Side-chain substitutions in a minibinder against a PDZ domain-containing protein

The target was a PDZ domain-containing protein from Emiliania huxleyi.

Target sequence: MCEDEEGDEDGADEDDELPAAEMKKMKKRNVTLTLERIDGSLGIAVAGNQVTAVHKNGAGEAAGLEIGDLITEVNGKDTHLDTFGSLLPKDKTKPIKLRVVRLDAL

Starting binder sequence: MEERRRRLRRAIERFEREFAALREIRLERFRRYVRERGGRVSRRALRRFLRLLEEMKQDYLEGLRRRFGFPSHQ

Here is the predicted structure of the unmutated complex.
Amino acid sequence: MCEDEEGDEDGADEDDELPAAEMKKMKKRNVTLTLERIDGSLGIAVAGNQVTAVHKNGAGEAAGLEIGDLITEVNGKDTHLDTFGSLLPKDKTKPIKLRVVRLDAL
Amino acid sequence: MEERRRRLRRAIERFEREFAALREIRLERFRRYVRERGGRVSRRALRRFLRLLEEMKQDYLEGLRRRFGFPSHQ
Repeated sequence: MCEDEEGDEDGADEDDELPAAEMKKMKKRNVTLTLERIDGSLGIAVAGNQVTAVHKNGAGEAAGLEIGDLITEVNGKDTHLDTFGSLLPKDKTKPIKLRVVRLDAL
Repeated sequence: MEERRRRLRRAIERFEREFAALREIRLERFRRYVRERGGRVSRRALRRFLRLLEEMKQDYLEGLRRRFGFPSHQ
């Protein structure tokens, strides 16, 4: 029923520990987002395929990107061998479909 | 084979460096999340967070090995 991992010994701080329901929300999840450039800008900074900054009022924020997102696909193309930037459409008016891996509840 | 193996090794090293560079940012966001809910960062919560982070890294590295034609069943 409940996903009880193994109940390790960390009871010294249990009265202040996150409730079990909150612990279950901590998960790795794939998220699909649509990024549309604003004034030709993505509104994010990346290190490789990882989002390092999301600019306020930018395209990345509007799309729901978050710092720490790991971009795994760009318009259906895998990011393992090609850089994030190289997969972007040259036509800056085209939407960009992203698949990212995210640690939820963060 | 040898060239492909070298390129895979470089790709792994680059990704691991980039991934490690975000480790502290992810940890700080996790600590903030816990504090905002009135809790302390317990050893169990931290262990779960670090396990998920490592899983995220290893899943991506597995994809790298696959794309370079090296199965990860070693």

All structures and outcomes described here were computed, not measured.

1. Were F19L + R47N + R48T adopted, the target would be held more weakly than by the starting design, according to the prediction. In the binder's first helix, L19 scarcely reached target Q50, against which phenylalanine had rested. In the second, T48 still lay against target M23 and M26 but lacked arginine's hydrogen bonds to their backbones, while position 47 made no stable contact either way. Binder Y60 also lost a hydrogen bond to target T79. The starting design remained the current lead, which only a predicted improvement could replace.

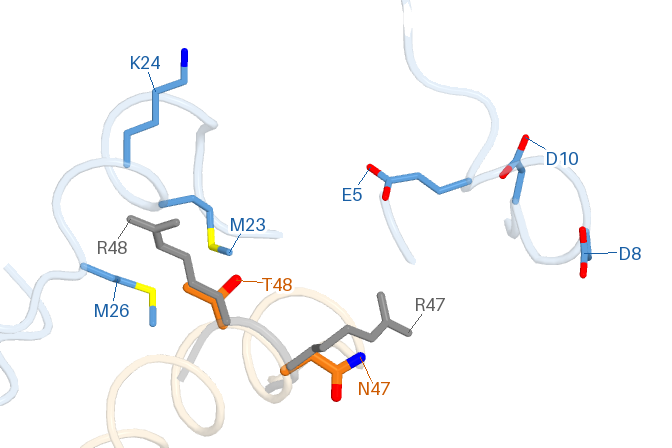
R48T and R47N near target M23, K24 and M26, with old side chains in gray, new ones in orange and target residues in blue. Only one of the repeated predictions is pictured each time, with dashes for its possible hydrogen bonds; the text counts only contacts that most of the models share.

2. When R40M + A45S + R51W was introduced into the current lead, predicted binding was essentially unchanged. In the binder's loop, M40 gave up the packing and backbone hydrogen bond with target D16. In the second helix, S45 left target M23, and position 51 stayed clear of the interface. The lost contacts therefore appeared dispensable.

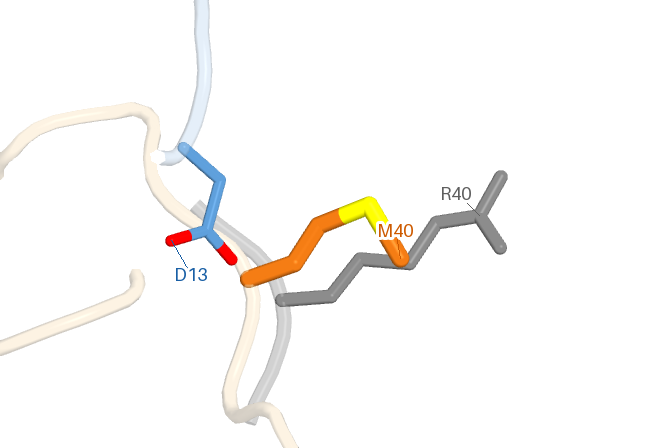
R40M near target D13, with the old binder superposed on the new pose.

3. With L52Q + Y60F in place, the target was predicted to be engaged worse than by the current lead. F60, in the second helix, still packed against target L70 and H80, but without a hydroxyl it lost the hydrogen bonds to target N49 and T79. Q52 exchanged nonpolar contact with target M26 for contact with L103 and a hydrogen bond to the K28 backbone. Either loss could have contributed.

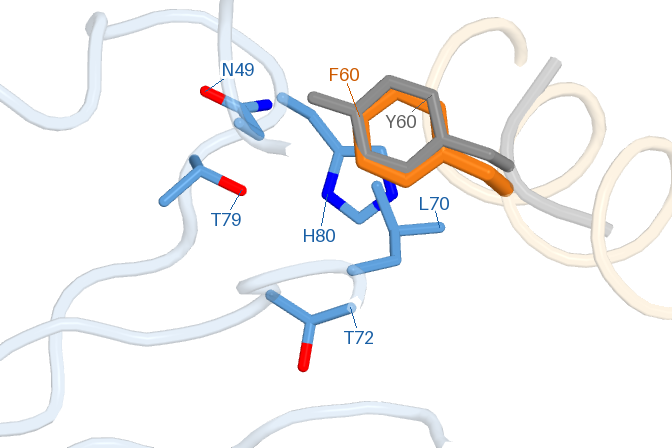
Y60F among target N49, L70, T72, T79 and H80.

4. The predicted grip of the F19N + R26K + R37K variant loosened. All these positions lay in the first helix, where N19 still touched target Q50. K26 lost the hydrogen bonds to target Q50 and the G68 backbone, and K37 lost the salt bridge with target E22. Since lysine preserved the charge, arginine's reach and broad hydrogen-bonding group may have mattered, although binder F15 also slipped off target L70.

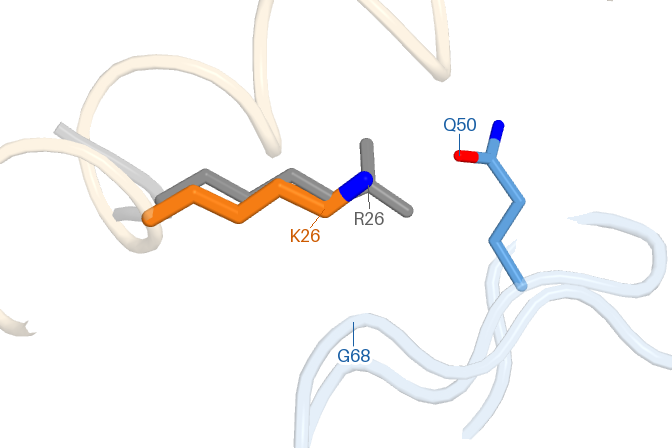
R26K beside target Q50 and G68.

5. The L22N + R51E mutant was classified as reducing predicted affinity. N22, in the first helix, formed a hydrogen bond to target Q50 but abandoned target T52, which binder I25 now touched. Position 51 again made no lasting contact. The new polar interaction apparently did not repay the loss of leucine's nonpolar packing.

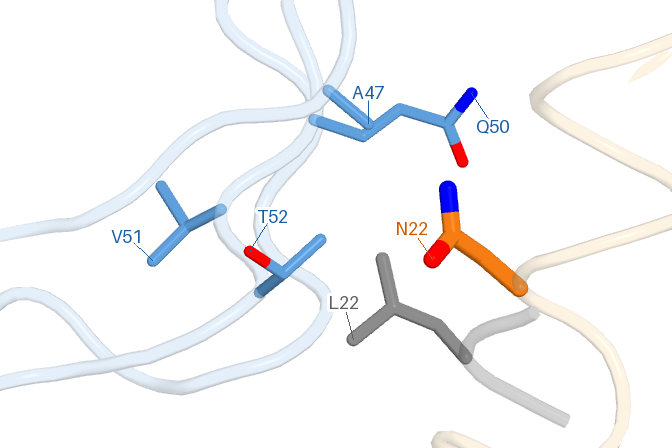
L22N beside target A47, Q50, V51 and T52.

6. Adopting L22V + R26N + F68L was expected to weaken the hold on the target. V22 retained contact with target Q50 but not T52, and L68, in the second helix, stayed against target L81. The short N26 still bonded to the target's G68 backbone but no longer to Q50. Binder contacts with target D16 and the salt bridge to target E22 also disappeared, so no single cause could be assigned.

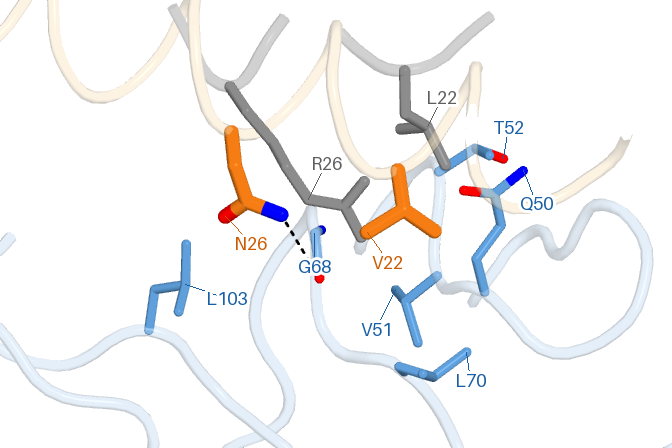
R26N and L22V near target Q50, T52, G68 and L103.

7. When E18W + A45I + L52Y entered the current lead, predicted binding was greatly weakened. No reliable pose emerged, so the new contacts were unknown. Previously, binder E18 had grazed target A47, G48 and Q50, A45 had rested on target M23, and L52 on target M26 and K27. Each substitution added bulk at the interface, making crowding a possible explanation.

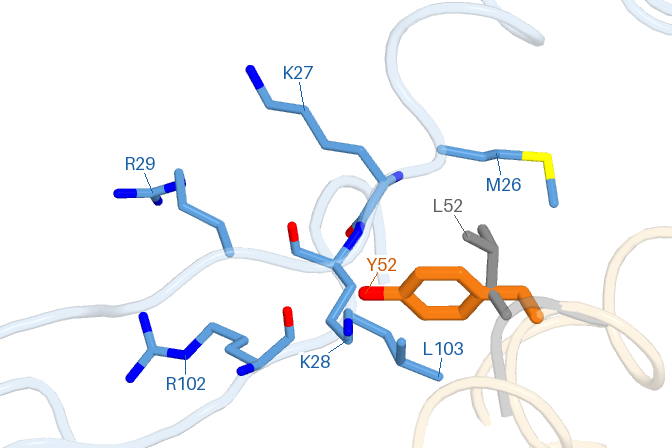
L52Y near target M26, K27, K28 and L103, with the variant superposed on the earlier design's pose.

8. With F19Y + R29M in place, modelled engagement was far worse than for the current lead. Y19 rested on target Q50 as phenylalanine had, whereas the uncharged M29, also in the first helix, moved from target I67 to L106. Binder R26, although unaltered, lost its hydrogen bond to target Q50. That indirect loss may have contributed, but the contacts did not fully explain so large a decline.

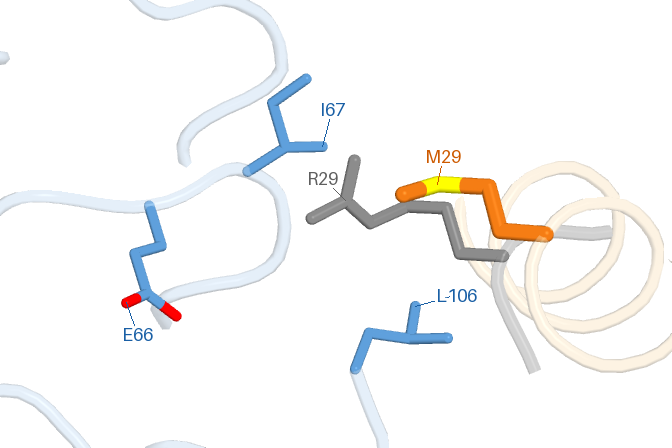
R29M near target E66, I67 and L106.

9. The grip of the R44K + M56L variant was predicted to loosen. In the second helix, K44 remained against target M23, and L56 kept methionine's contacts with target K28, V101 and L103 while adding L70. Binder F49, however, lost contact with target L103. Branched leucine may have fitted this nonpolar patch less comfortably than flexible methionine, though the contacts gave little evidence.

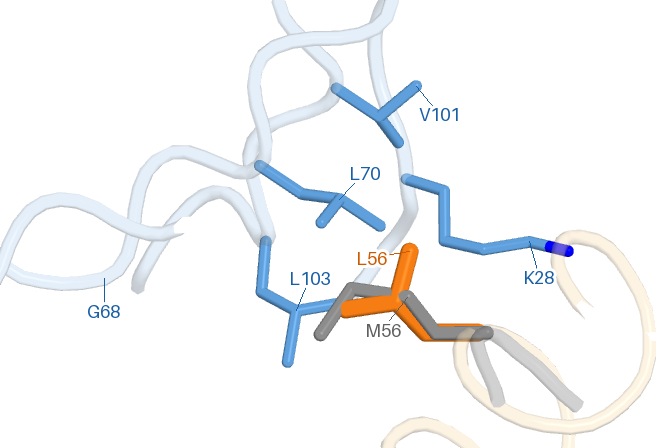
M56L among target K28, L70, V101 and L103.

10. The R37W + R47Y + D59Q mutant was predicted to be strongly affinity-reducing. W37 still lay against target L18 and E22 but could not form a salt bridge. In the second helix, Q59 replaced the salt bridge to target K28 with a neutral hydrogen bond, and Y47 found no stable partner. Lost charge pairing was a plausible cause, though its share at each site was unresolved.

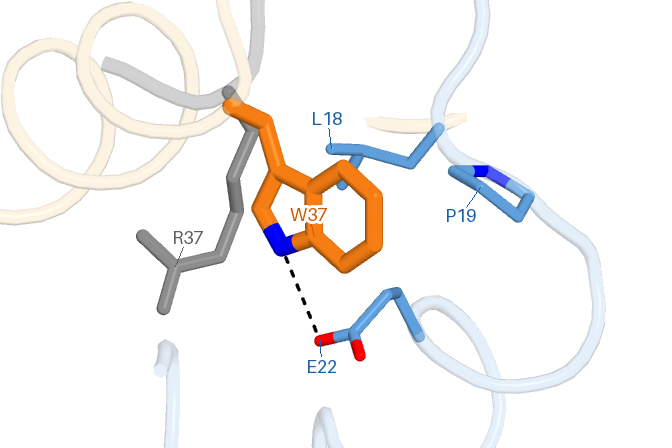
R37W beside target L18, P19 and E22.

11. Were E18F + E55D adopted, the target would be held more weakly in the model. F18, in the first helix, packed against target A47 and G48, which glutamate had only brushed. D55, in the second, kept its charge but seemed too short to sustain the salt bridge to target K28. The added aromatic contact brought no net benefit.

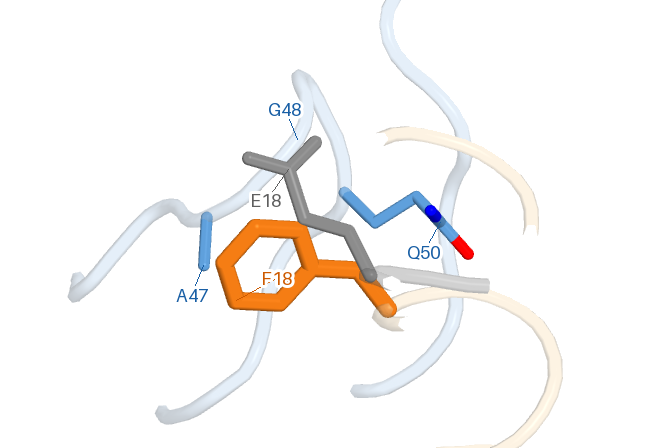
E18F beside target A47, G48 and Q50.

12. Introducing L22I + R29L + R48Q into the current lead left computed binding about the same. I22 preserved nonpolar contact with target Q50 and T52, and L29 stayed against target I67. Q48 still packed on target M23 and M26 without bonding to their backbones. Those hydrogen bonds thus seemed inessential, casting doubt on their role in the decline of candidate 1.

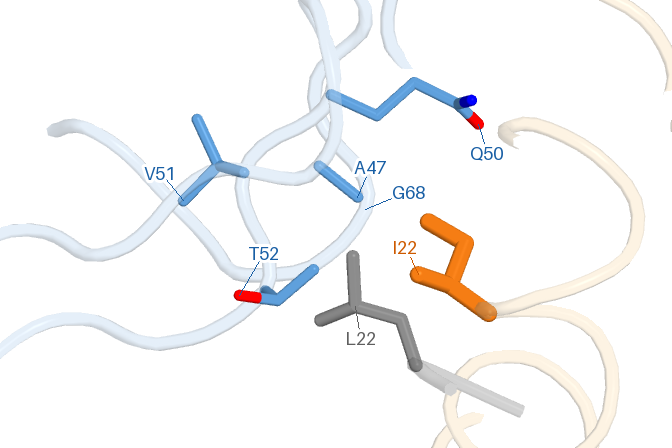
L22I beside target Q50, V51 and T52.

13. With R26H + R29T + Y60H in place, the target was predicted to be engaged far worse than by the current lead. H26 kept the hydrogen bond to the target's G68 backbone but not that to Q50, and T29 lost touch with the target. H60 packed against target L70 and H80 without any of tyrosine's hydrogen bonds. Shorter side chains had probably weakened the attachment of both helices at once.

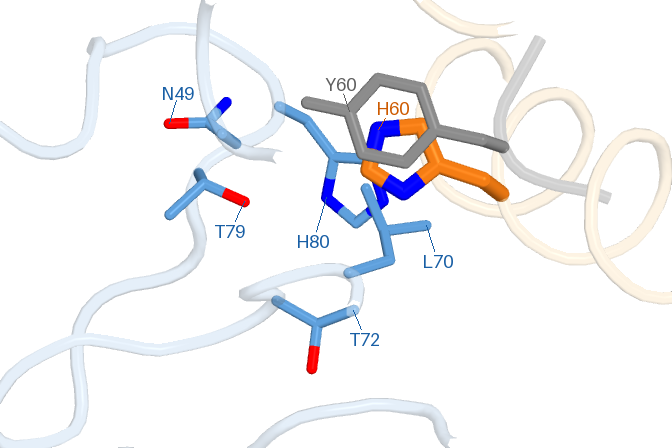
Y60H among target N49, L70, T79 and H80.

14. The modelled grip of the F15L + E18A variant loosened sharply. L15, in the first helix, lost phenylalanine's contact with target L70, while A18 remained as marginal as glutamate had been. Binder R26 left target Q50 and G68 and bonded instead to the target's L103 backbone. The aromatic ring may have helped to position this helix, although its effect was not isolated.

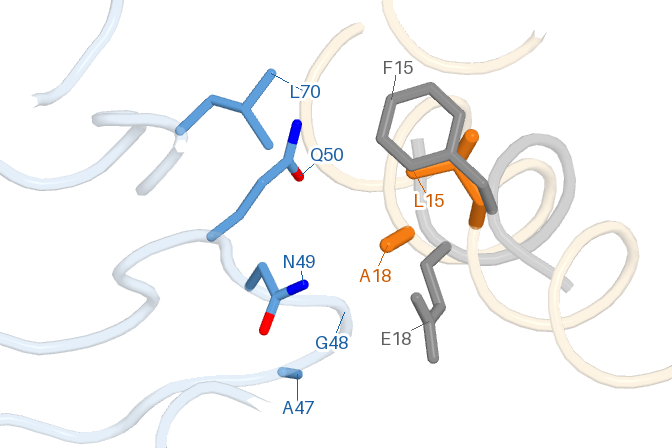
E18A and F15L near target A47, G48, Q50 and L70.

15. The Y33I + G39L + L64I mutant was classified as enhancing predicted affinity and became the current lead. I33, in the first helix, retained contact with target A105 but surrendered the hydrogen bond to target E22. In the loop, L39 gave the binder a nonpolar side chain against target L18, while I64, in the second helix, stayed on target H80. Binder R29 gained a salt bridge with target E66, and binder R37 reached target L106. These additions may have outweighed the losses, but no substitution could be credited alone.

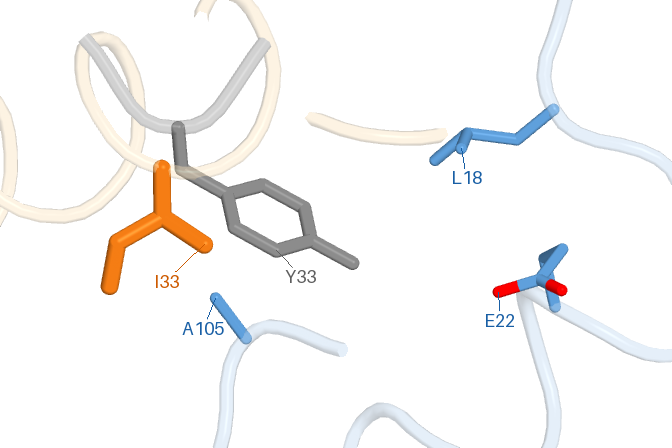
Y33I near target L18, E22 and A105.

16. Adopting L22V + R31K was predicted to tighten the hold further, and this candidate became the current lead. V22 maintained contact with target Q50 and T52, whereas position 31, also in the first helix, made no stable contact before or after. Binder I25 now packed against target T52, and binder A45 against target L18. The smaller valine may have allowed closer seating, which suggested that the decline of candidate 6 arose from its other substitutions or its different background.

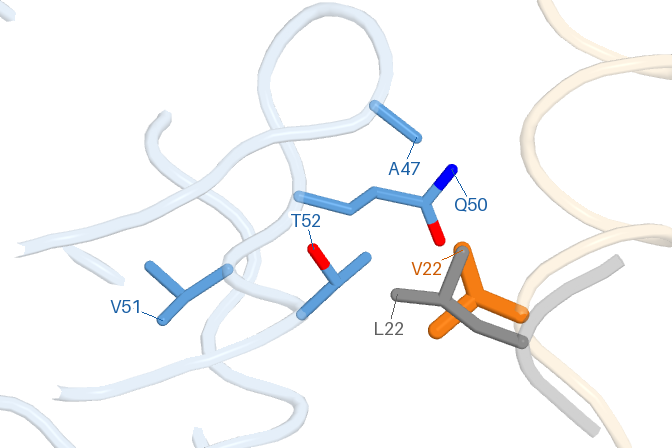
L22V beside target A47, Q50, V51 and T52.

17. When E18A + R37N + G63Y was introduced into the current lead, predicted binding was much weakened. Binder E18 had by then acquired a backbone hydrogen bond to target Q50, whereas A18 packed against target A47 instead. N37 remained on target L106. Y63, in the second helix, settled against target H80, while binder R67 lost its packing on target D78 and H80. The new ring may have displaced that arginine, although E18A had also accompanied an earlier large decline.

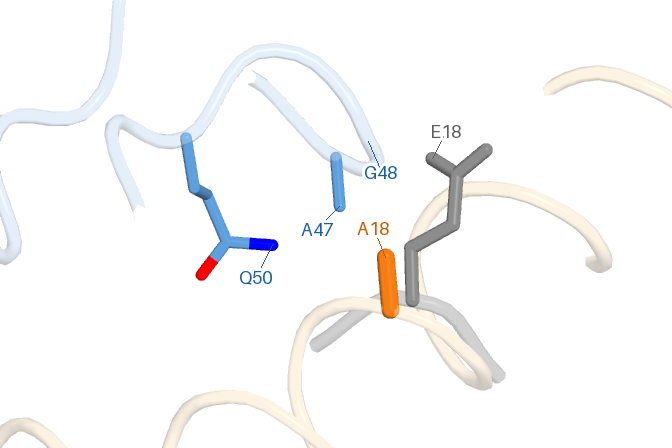
E18A beside target A47, G48 and Q50.

18. With R26Q + R37Q in place, predicted engagement was worse than for the current lead. Q26 retained the hydrogen bond to the target's G68 backbone but, like every replacement tried there, lost the one to Q50. Q37 scarcely reached target A105 and L106. Binder V22 also left target T52, and binder L39 left target L18, suggesting that the long arginines had supported neighbouring contacts.

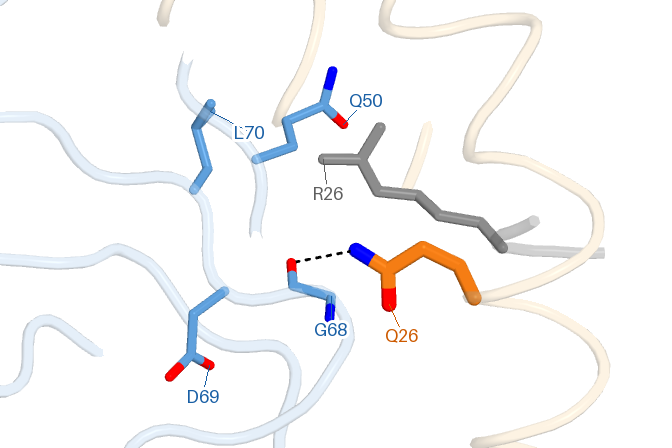
R26Q near target Q50, G68, D69 and L70.

The best design overall was candidate 16, which carried L22V + R31K + Y33I + G39L + L64I. It was predicted to bind far better than the starting design, with a confidently modelled interface.

Final binder sequence: MEERRRRLRRAIERFEREFAAVREIRLERFKRIVRERGLRVSRRALRRFLRLLEEMKQDYLEGIRRRFGFPSHQ

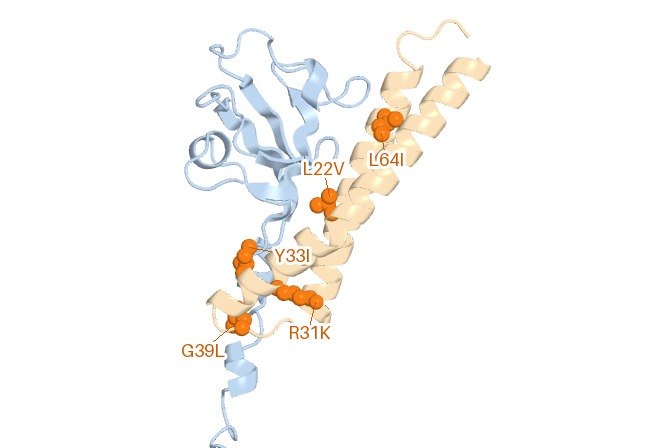
The final complex, with the target in pale blue, the binder in pale orange and side chains that differ from the start as orange spheres.

Because substitutions were always combined, the preferences of single positions remained inferences. The predictions favored arginine at binder position 26, bridging target Q50 and the G68 backbone, and tyrosine at 60, packing on target L70 and H80 while bonding to N49 and T79. Around these, they favored an aromatic ring at binder position 15 against target L70, a compact aliphatic residue at 22 against target Q50 and T52, and leucine at 52 and methionine at 56 over the target's M26, V101 and L103. Aliphatic residues at binder positions 33, 39 and 64 suited target A105, L18 and H80, respectively. The best design also paired binder D59 with target K28, R29 with target E66 and R67 with target D78, although leucine had been tolerated at 29.

The predictions disfavored shortening binder R26, replacing Y60, placing a polar residue at 22, and shortening or neutralizing the acids facing target K28. Every candidate that altered binder E18, F19 or R37 also fared worse, even where the contacts offered no clear reason, and added aromatic bulk never accompanied a predicted gain.